# Substitutions in a minibinder against a DUF488 protein

The target was a DUF488 domain-containing protein from Actinomycetes, and the sequence used may represent one domain of it. The binding site was a mostly helical surface, rich in alanine, serine and proline.

Target sequence: MDVIGIGYEGLTLPDLVSRLSALGVSRVVDVRFAARSRKRDFNKTALASGLASAGIGYTHVPALGNPPSNRPGFGGPPEALAASRAYYASLMQTPALSLVASLASREKVALLCFEADQSRCHRDVILSALS

Starting design, a minibinder of 77 residues: QLSAAEVERIRREMELHLAVKFAMFKAEPGADLEAAIQEFRADLRQRYGNLSEEARALIEEFVAELRRRLEEYRRSQ

Co-folded model of the target and the binder:
């Protein structure tokens, strides 16, 4: 199973595409609760189109999104981060994890969310669950 | 109508969510106890409020538990 995490914080879409191509990623799995961003190129349709131009597939799995109520804890001190990671883990659904595992069994997948720091993003909890 | 397994899953989710709220309250100087309680209730009602009367009763049980922990913590400061 070949899965990595990537955050788009601080990147343009060309920056992201360049990194994904260099890493041999063939599919982005978008794990944002809502596939929207103030960075217009990272809204669902624009992002999918930009990736497609580079031969990279796109799948949005909102079921793996972090609930808005749980986002602040990922930016908090260690106790809040640990609690927020545990809460997120309790919400993860087997069908959504199995979908990601299935995709990653056939191609190199990158789990996409905003935060550059993977330890501050729920994608790290997904990666731990898949390992 | 919820199965016994569904009730236990929901209880665990609520306990973990309570732990998040408690940790965030402790991390914020001057945090408003009543605001934290109302936010927690709203979060639980959004996720579980339409499942059953059992789920709604559990929400109030956990809201009361968060209040108890926050009041105890505030007294210890």
């Amino acid at each position: 199973m070949d899965v990595i995490g990537i955050g788009y914080e601080g990147l343009t879409l060309p920056d992201l595409v360049s990194r994904l191509s260099a890493l041999g990623v063939s599919r982005v799995v978008d794990v944002r609760f809502a596939a929207r961003s103030r960075k217009r190129d990272f809204n669902k349709t624009a992002l999918a189109s930009g990736l497609a131009s580079a031969g990279i597939g796109y799948t949005h799995v909102p079921a793996l999104g972090n609930p808005p109520s749980n986002r602040p804890g990922f930016g908090g001190p260690p106790e809040a981060l640990a609690a927020s990671r545990a809460y997120y883990a309790s919400l993860m659904q087997t069908p959504a994890l199995s979908l990601v595992a299935s995709l990653a069994s056939r191609e190199k997948v990158a789990l996409l969310c905003f935060e550059a720091d993977q330890s501050r993003c729920h994608r790290d909890v997904i990666l731990s669950a898949l390992s | 109508q919820l199965s016994a397994a569904e009730v236990e899953r929901i209880r665990r989710e609520m306990e973990l969510h309570l732990a998040v709220k408690f940790a965030m309250f402790k991390a914020e100087p001057g945090a408003d106890l009543e605001a934290a309680i109302q936010e927690f209730r709203a979060d639980l009602r959004q996720r579980y409020g339409n499942l059953s009367e059992e789920a709604r009763a559990l929400i109030e049980e956990f809201v009361a538990e968060l209040r108890r922990r926050l009041e105890e913590y505030r007294r210890s400061q």

In the starting model, the binder's first helix ran from target Leu91, past Tyr87 and Ala83, to Glu79 and Pro77. Its second helix also reached target Leu91. All structures and outcomes here came from computational prediction, and none was measured in an experiment. Each variant was made from the running best, initially the starting design, and compared with it.

## A27S

Binder Ala27, in the first helix, rested against target Pro77. On this prediction, A27S would make binding far weaker. Serine still touched Pro77, but the hydrogen bond from binder His17 to target Tyr87 disappeared. A hydroxyl may have suited the nonpolar proline ring poorly and shifted the helix enough to disturb that distant bond.

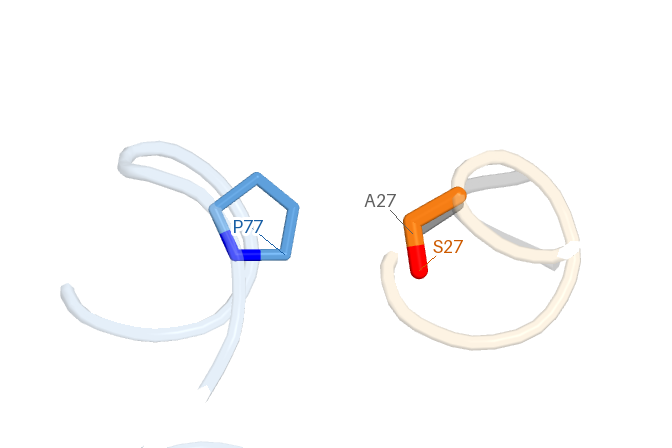
A27S beside target Pro77, with the old side chain in gray, the new one in orange and the target in blue. The close-ups each come from a single predicted structure, whose polar contacts are dashed; a bond that most other predictions lack is treated as absent in the text.

## R47M

Binder Arg47 reached from the second helix to target Leu91. With R47M, predicted binding went down sharply. The variant could not be placed reliably on the target, so its contacts were unknown. Methionine can pack against leucine, which suggested that arginine supplied something more, perhaps through its polar tip.

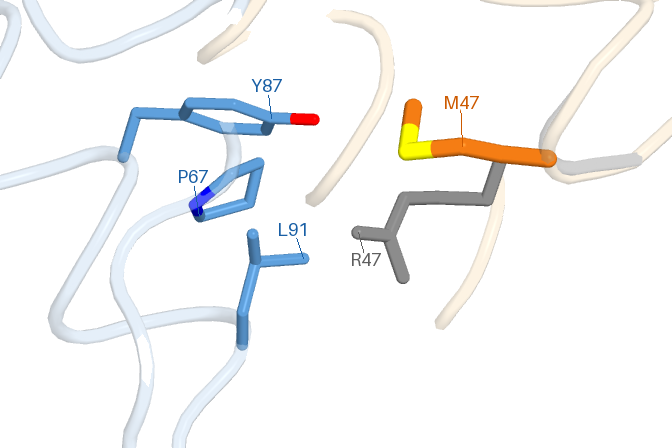
R47M laid onto the earlier design's pose, with target Pro67, Tyr87 and Leu91.

## A23M

Binder Ala23, in the first helix, lay against target Glu79 and Ala80. Introducing A23M was predicted to lower binding greatly. No dependable bound arrangement emerged. Methionine's long, unbranched side chain may have been awkward to fit against the target helix, although this did not establish that size alone was responsible.

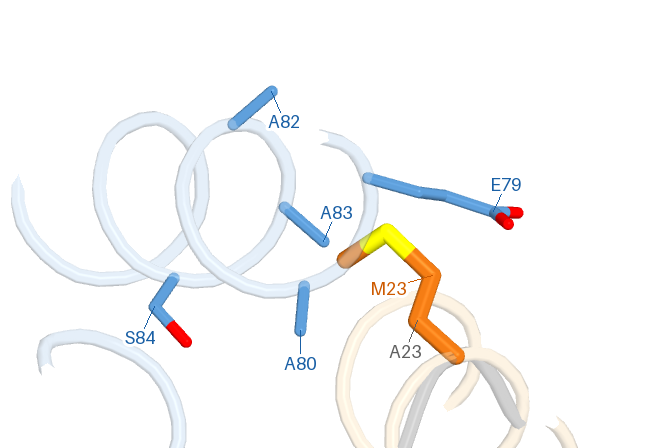
A23M overlaid on the earlier pose, near target Glu79, Ala80 and Ala83.

## A27M

A27M put a long side chain where binder Ala27 met target Pro77. As modelled, it would make binding much weaker, and the binder's position became uncertain. With both a small polar residue and a larger nonpolar one disfavored, the likely inference was that this target loop suited a plain methyl group.

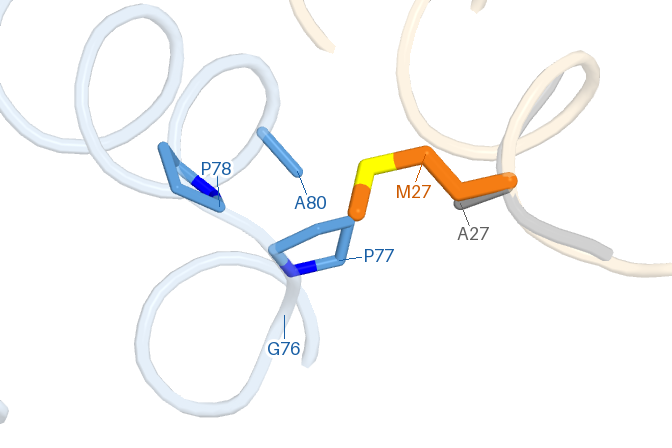
A27M on the earlier pose, with target Gly76, Pro77, Pro78 and Ala80.

## E13Q

Binder Glu13, in the first helix, packed against target Leu91. With E13Q, predicted binding went up, and the variant became the running best. Glutamine kept the Leu91 contact and added a hydrogen bond to the backbone of target Ser90. The two side chains have similar shapes, but an amide can donate a hydrogen bond to a backbone carbonyl and a charged carboxylate cannot, which probably explained the gain.

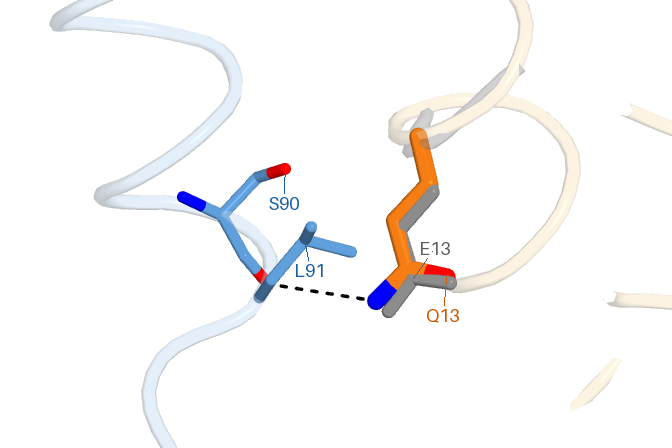
E13Q with target Ser90 and Leu91.

## Q38A

Binder Gln38, in the second helix, had no consistent contact with the target. Introducing Q38A into the E13Q design lowered predicted binding. Alanine made no lasting contact either, so the interface did not explain the loss; an effect within the binder was possible.

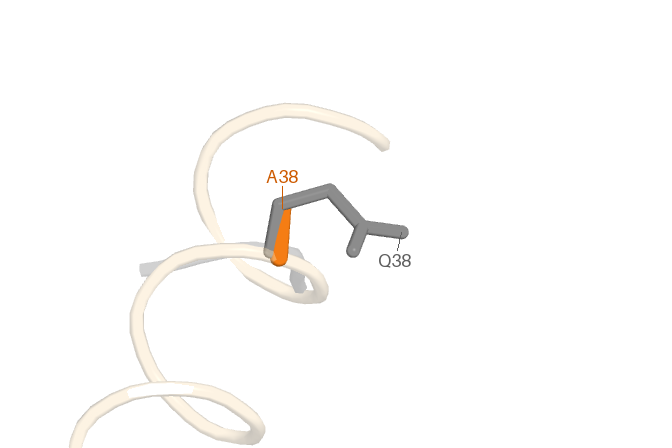
Q38A, with no target residue close enough to be drawn.

## D43Y

Binder Asp43, also in the second helix, only grazed target Ser69. On this prediction, D43Y would make binding far weaker. The model gave no trustworthy placement for the variant. Tyrosine both removed a negative charge and added a bulky ring, and either change could have been responsible.

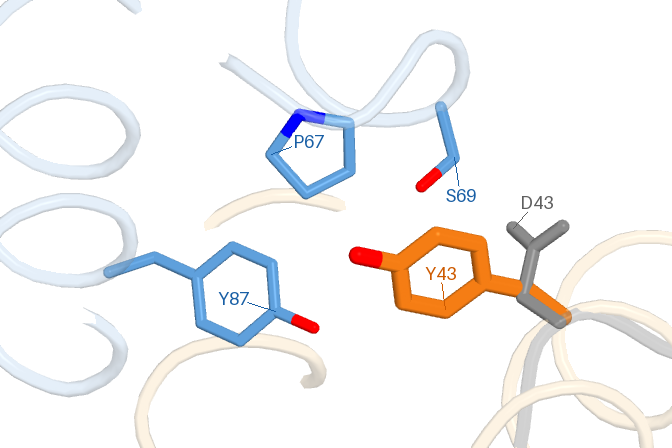
D43Y superimposed on the earlier pose, with target Pro67, Ser69 and Tyr87.

## N50P

Binder Asn50 sat in a loop and did not steadily engage the target. With N50P, computed binding fell steeply. Proline likewise had no regular partner on the target, so any cause was probably indirect. Its ring forbids backbone angles that asparagine readily adopts, and it may have distorted the turn between helices.

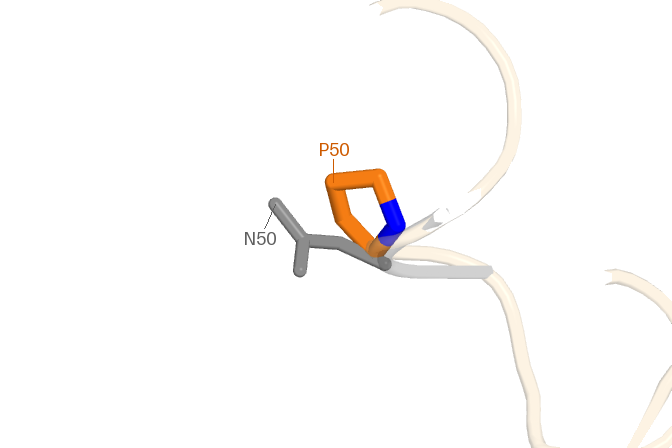
N50P, with no target residue near enough to show.

## R47K

R47K kept the positive charge where binder Arg47 leaned on target Leu91. The substitution was predicted to lower binding greatly, and it left the complex poorly defined. Neither lysine's charge nor methionine's nonpolar chain had replaced arginine, suggesting a need for its reach or its flat, hydrogen-bonding guanidinium group.

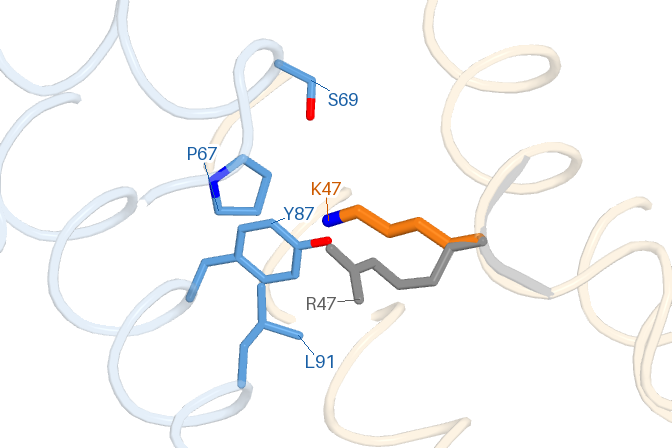
R47K on the earlier pose, with target Pro67, Ser69, Tyr87 and Leu91.

## Q13L

Binder Gln13 touched target Leu91 and hydrogen-bonded to the Ser90 backbone. By the model's account, Q13L would make binding much weaker. No reliable contacts could be read from this variant. Leucine might pair with Leu91, but its side chain cannot form hydrogen bonds, so the result supported the idea that the amide mattered here.

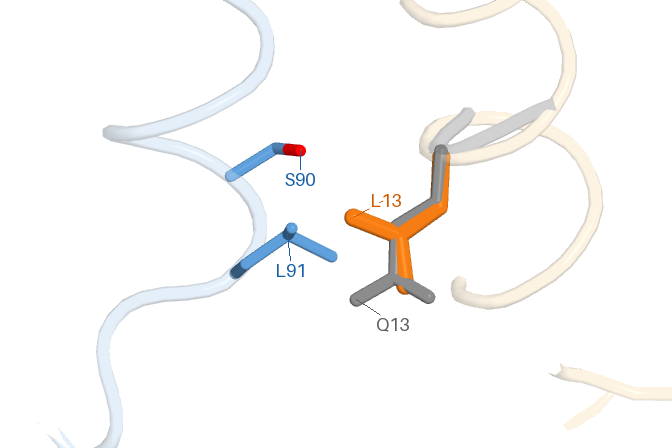
Q13L overlaid on the earlier pose, beside target Ser90 and Leu91.

## D43N

D43N exchanged the carboxylate of binder Asp43, which brushed target Ser69, for an amide. Predicted binding dropped sharply, with no convincing bound structure. Asparagine is nearly the same size as aspartate, so bulk was an unlikely cause. The lost charge, shared with D43Y, was a better candidate.

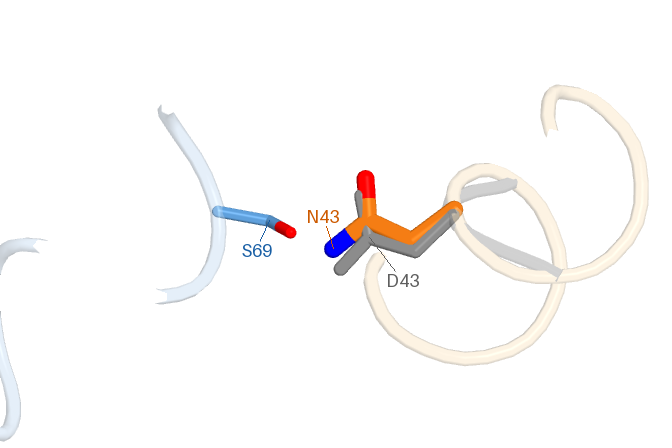
D43N on the earlier pose, next to target Ser69.

## V20E

Binder Val20 sat in the middle of the first helix's binding face, against target Ala83, Ser84 and Tyr87. Introducing V20E lowered modelled binding by a wide margin. The binder could not be positioned with confidence. Glutamate probably paid a cost for partly burying a negative charge among residues that offered no positive partner.

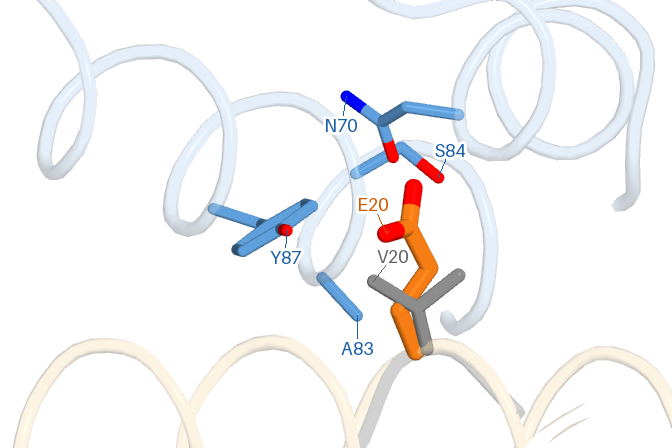
V20E laid onto the earlier pose, with target Asn70, Ala83, Ser84 and Tyr87.

## D43H

D43H placed an imidazole ring where binder Asp43 lightly met target Ser69. On this prediction, it would make binding far weaker, and the bound arrangement was again uncertain. Tyrosine, asparagine and histidine all lacked aspartate's negative charge. That charge might have steadied binder Arg47, one helical turn away, but the target contacts could not confirm this.

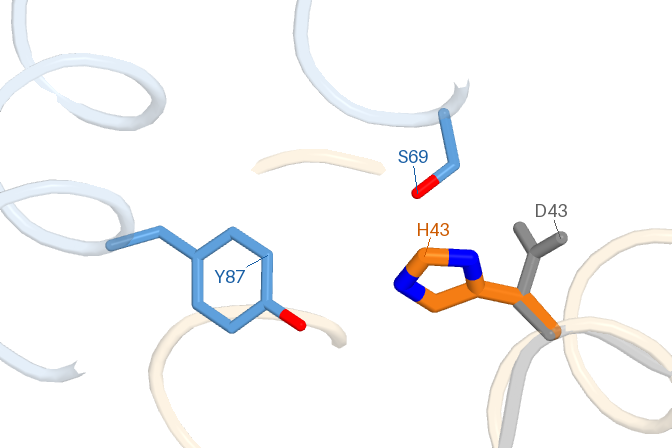
D43H on the earlier pose, with target Ser69 and Tyr87.

## V20R

V20R brought a long, positive side chain to the spot where binder Val20 met target Ala83, Ser84 and Tyr87. Predicted binding stayed about the same, and the substitution was not kept. Arginine retained those contacts, packed against and hydrogen-bonded to target Asn70, and bonded to the Ser69 backbone. Its hydrocarbon stem apparently stood in for valine while its tip reached polar partners. The cost of ordering and dehydrating it may have cancelled the benefit of the new bonds.

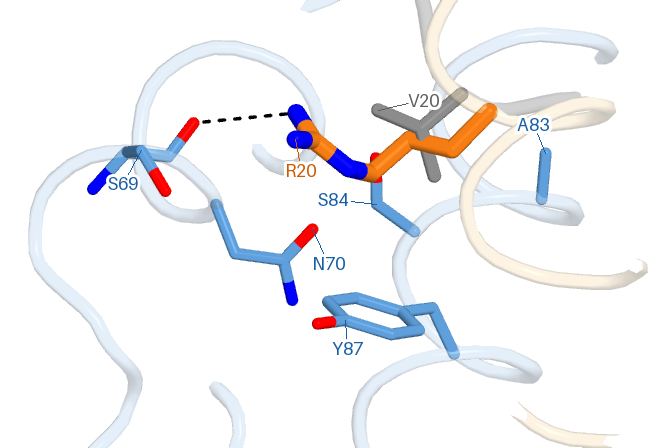
V20R with target Ser69, Asn70, Ala83, Ser84 and Tyr87.

## L16P

Binder Leu16, in the first helix, nestled against target Ala86 and Tyr87. Introducing L16P was predicted to lower binding severely, and no credible complex resulted. Proline removed leucine's large packing surface and a backbone hydrogen bond donor, so it probably harmed both the contact and the helix carrying it.

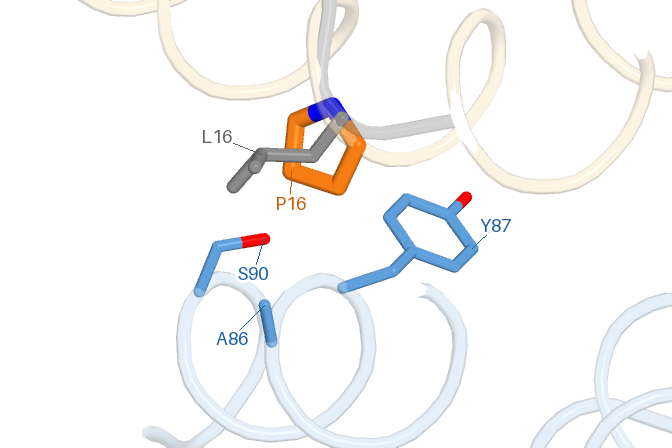
L16P superimposed on the earlier pose, with target Ala86, Tyr87 and Ser90.

## A19M

Binder Ala19, in the first helix, made only glancing contact with target Ala83. As computed, A19M would make binding stronger, and it joined E13Q in the running best. Methionine still only skimmed Ala83, so its target contacts did not explain the gain. Better packing within the binder or at the rim of the interface was one possibility.

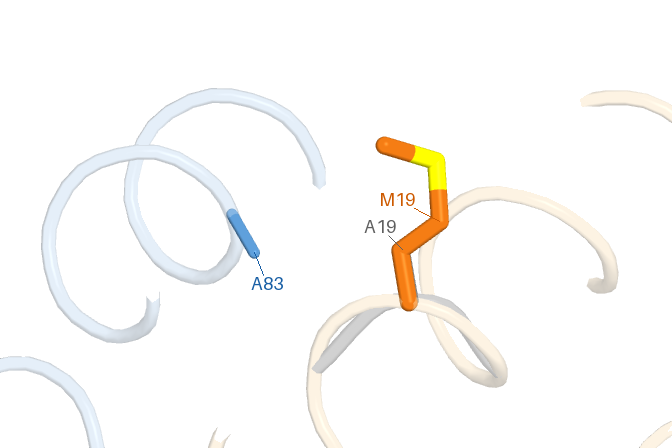
A19M beside target Ala83.

## F62Y

Binder Phe62, in the third helix, had no persistent contact with the target. With F62Y, predicted binding stayed roughly level with the running best, and phenylalanine was retained. Tyrosine gained no steady contact, and the binder seemed to accommodate the extra hydroxyl with little consequence for the interface.

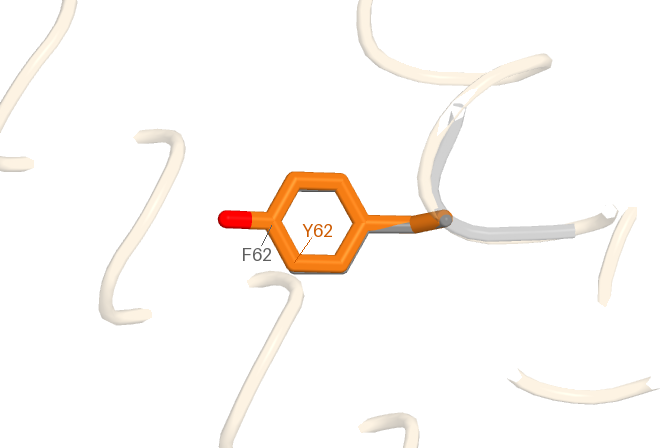
F62Y, with no target residue within drawing distance.

## A23L

A23L set a branched side chain where binder Ala23 met target Glu79 and Ala80. It left predicted binding essentially intact and was not carried forward. Leucine kept both partners, but binder Val20 lost its contact with target Tyr87, and binder Met24 lost one with target Ala80. Leucine's more compact shape may have fitted where methionine's had not, at the price of some neighboring packing.

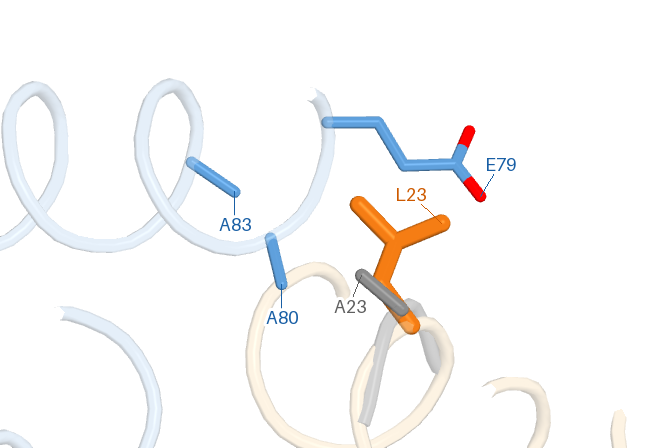
A23L with target Glu79, Ala80 and Ala83.

## L16K

L16K introduced a charge where binder Leu16 covered target Ala86 and Tyr87. On this prediction, it would make binding far weaker. The variant had no well-supported position on the target. Lysine, unlike proline, is comfortable in a helix, so this loss pointed more directly to a need for nonpolar packing.

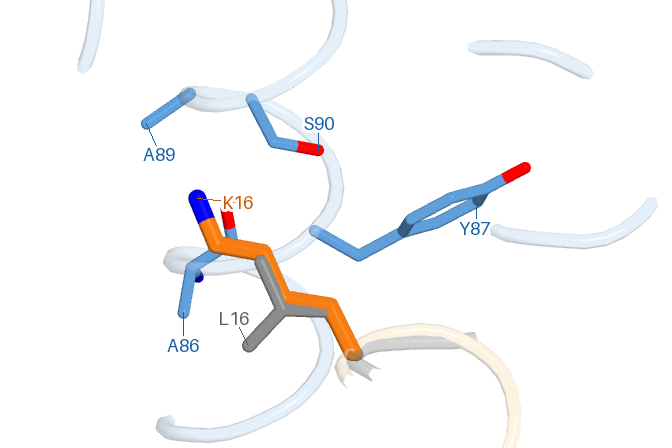
L16K on the earlier pose, with target Ala86, Tyr87, Ala89 and Ser90.

## The design with E13Q and A19M

The best design overall carried E13Q and A19M. Its predicted binding was far better than that of the starting design, and its interface was modelled with confidence.

Final sequence: QLSAAEVERIRRQMELHLMVKFAMFKAEPGADLEAAIQEFRADLRQRYGNLSEEARALIEEFVAELRRRLEEYRRSQ

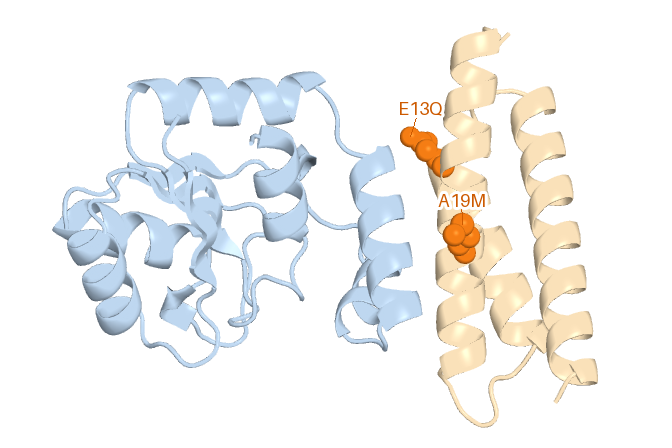
The whole final complex, with the target in pale blue, the binder in pale orange and the E13Q and A19M side chains as orange spheres.

The predictions favored a first helix with a largely nonpolar face and a few well-placed polar groups. Binder position 13 did best with an amide that could bond to the target's Ser90 backbone while lying against Leu91. Position 16 favored nonpolar leucine over target Ala86 and Tyr87. Position 20 accepted valine or arginine against target Ala83, Ser84 and Tyr87, with no net benefit from arginine's extra hydrogen bonds. Alanine or leucine suited position 23 beside target Glu79 and Ala80, and alanine was preferred at 27 against target Pro77. At the rim, methionine was favored over alanine at 19.

Binder His17 hydrogen-bonded to target Tyr87, binder Lys26 formed a salt bridge with target Glu79, and binder Met24 covered target Pro72, Gly73 and Ala80. These positions were never varied, so their preferences remained untested. In the second helix, the predictions favored keeping Arg47 against target Leu91, along with the acidic Asp43.

On the binding face, they argued against leucine at 13, proline or lysine at 16, glutamate at 20, methionine at 23, serine or methionine at 27, and methionine or lysine at 47. They also disfavored removing the negative charge at 43, alanine at 38 and proline at 50, so having little contact with the target did not make a binder position free to change.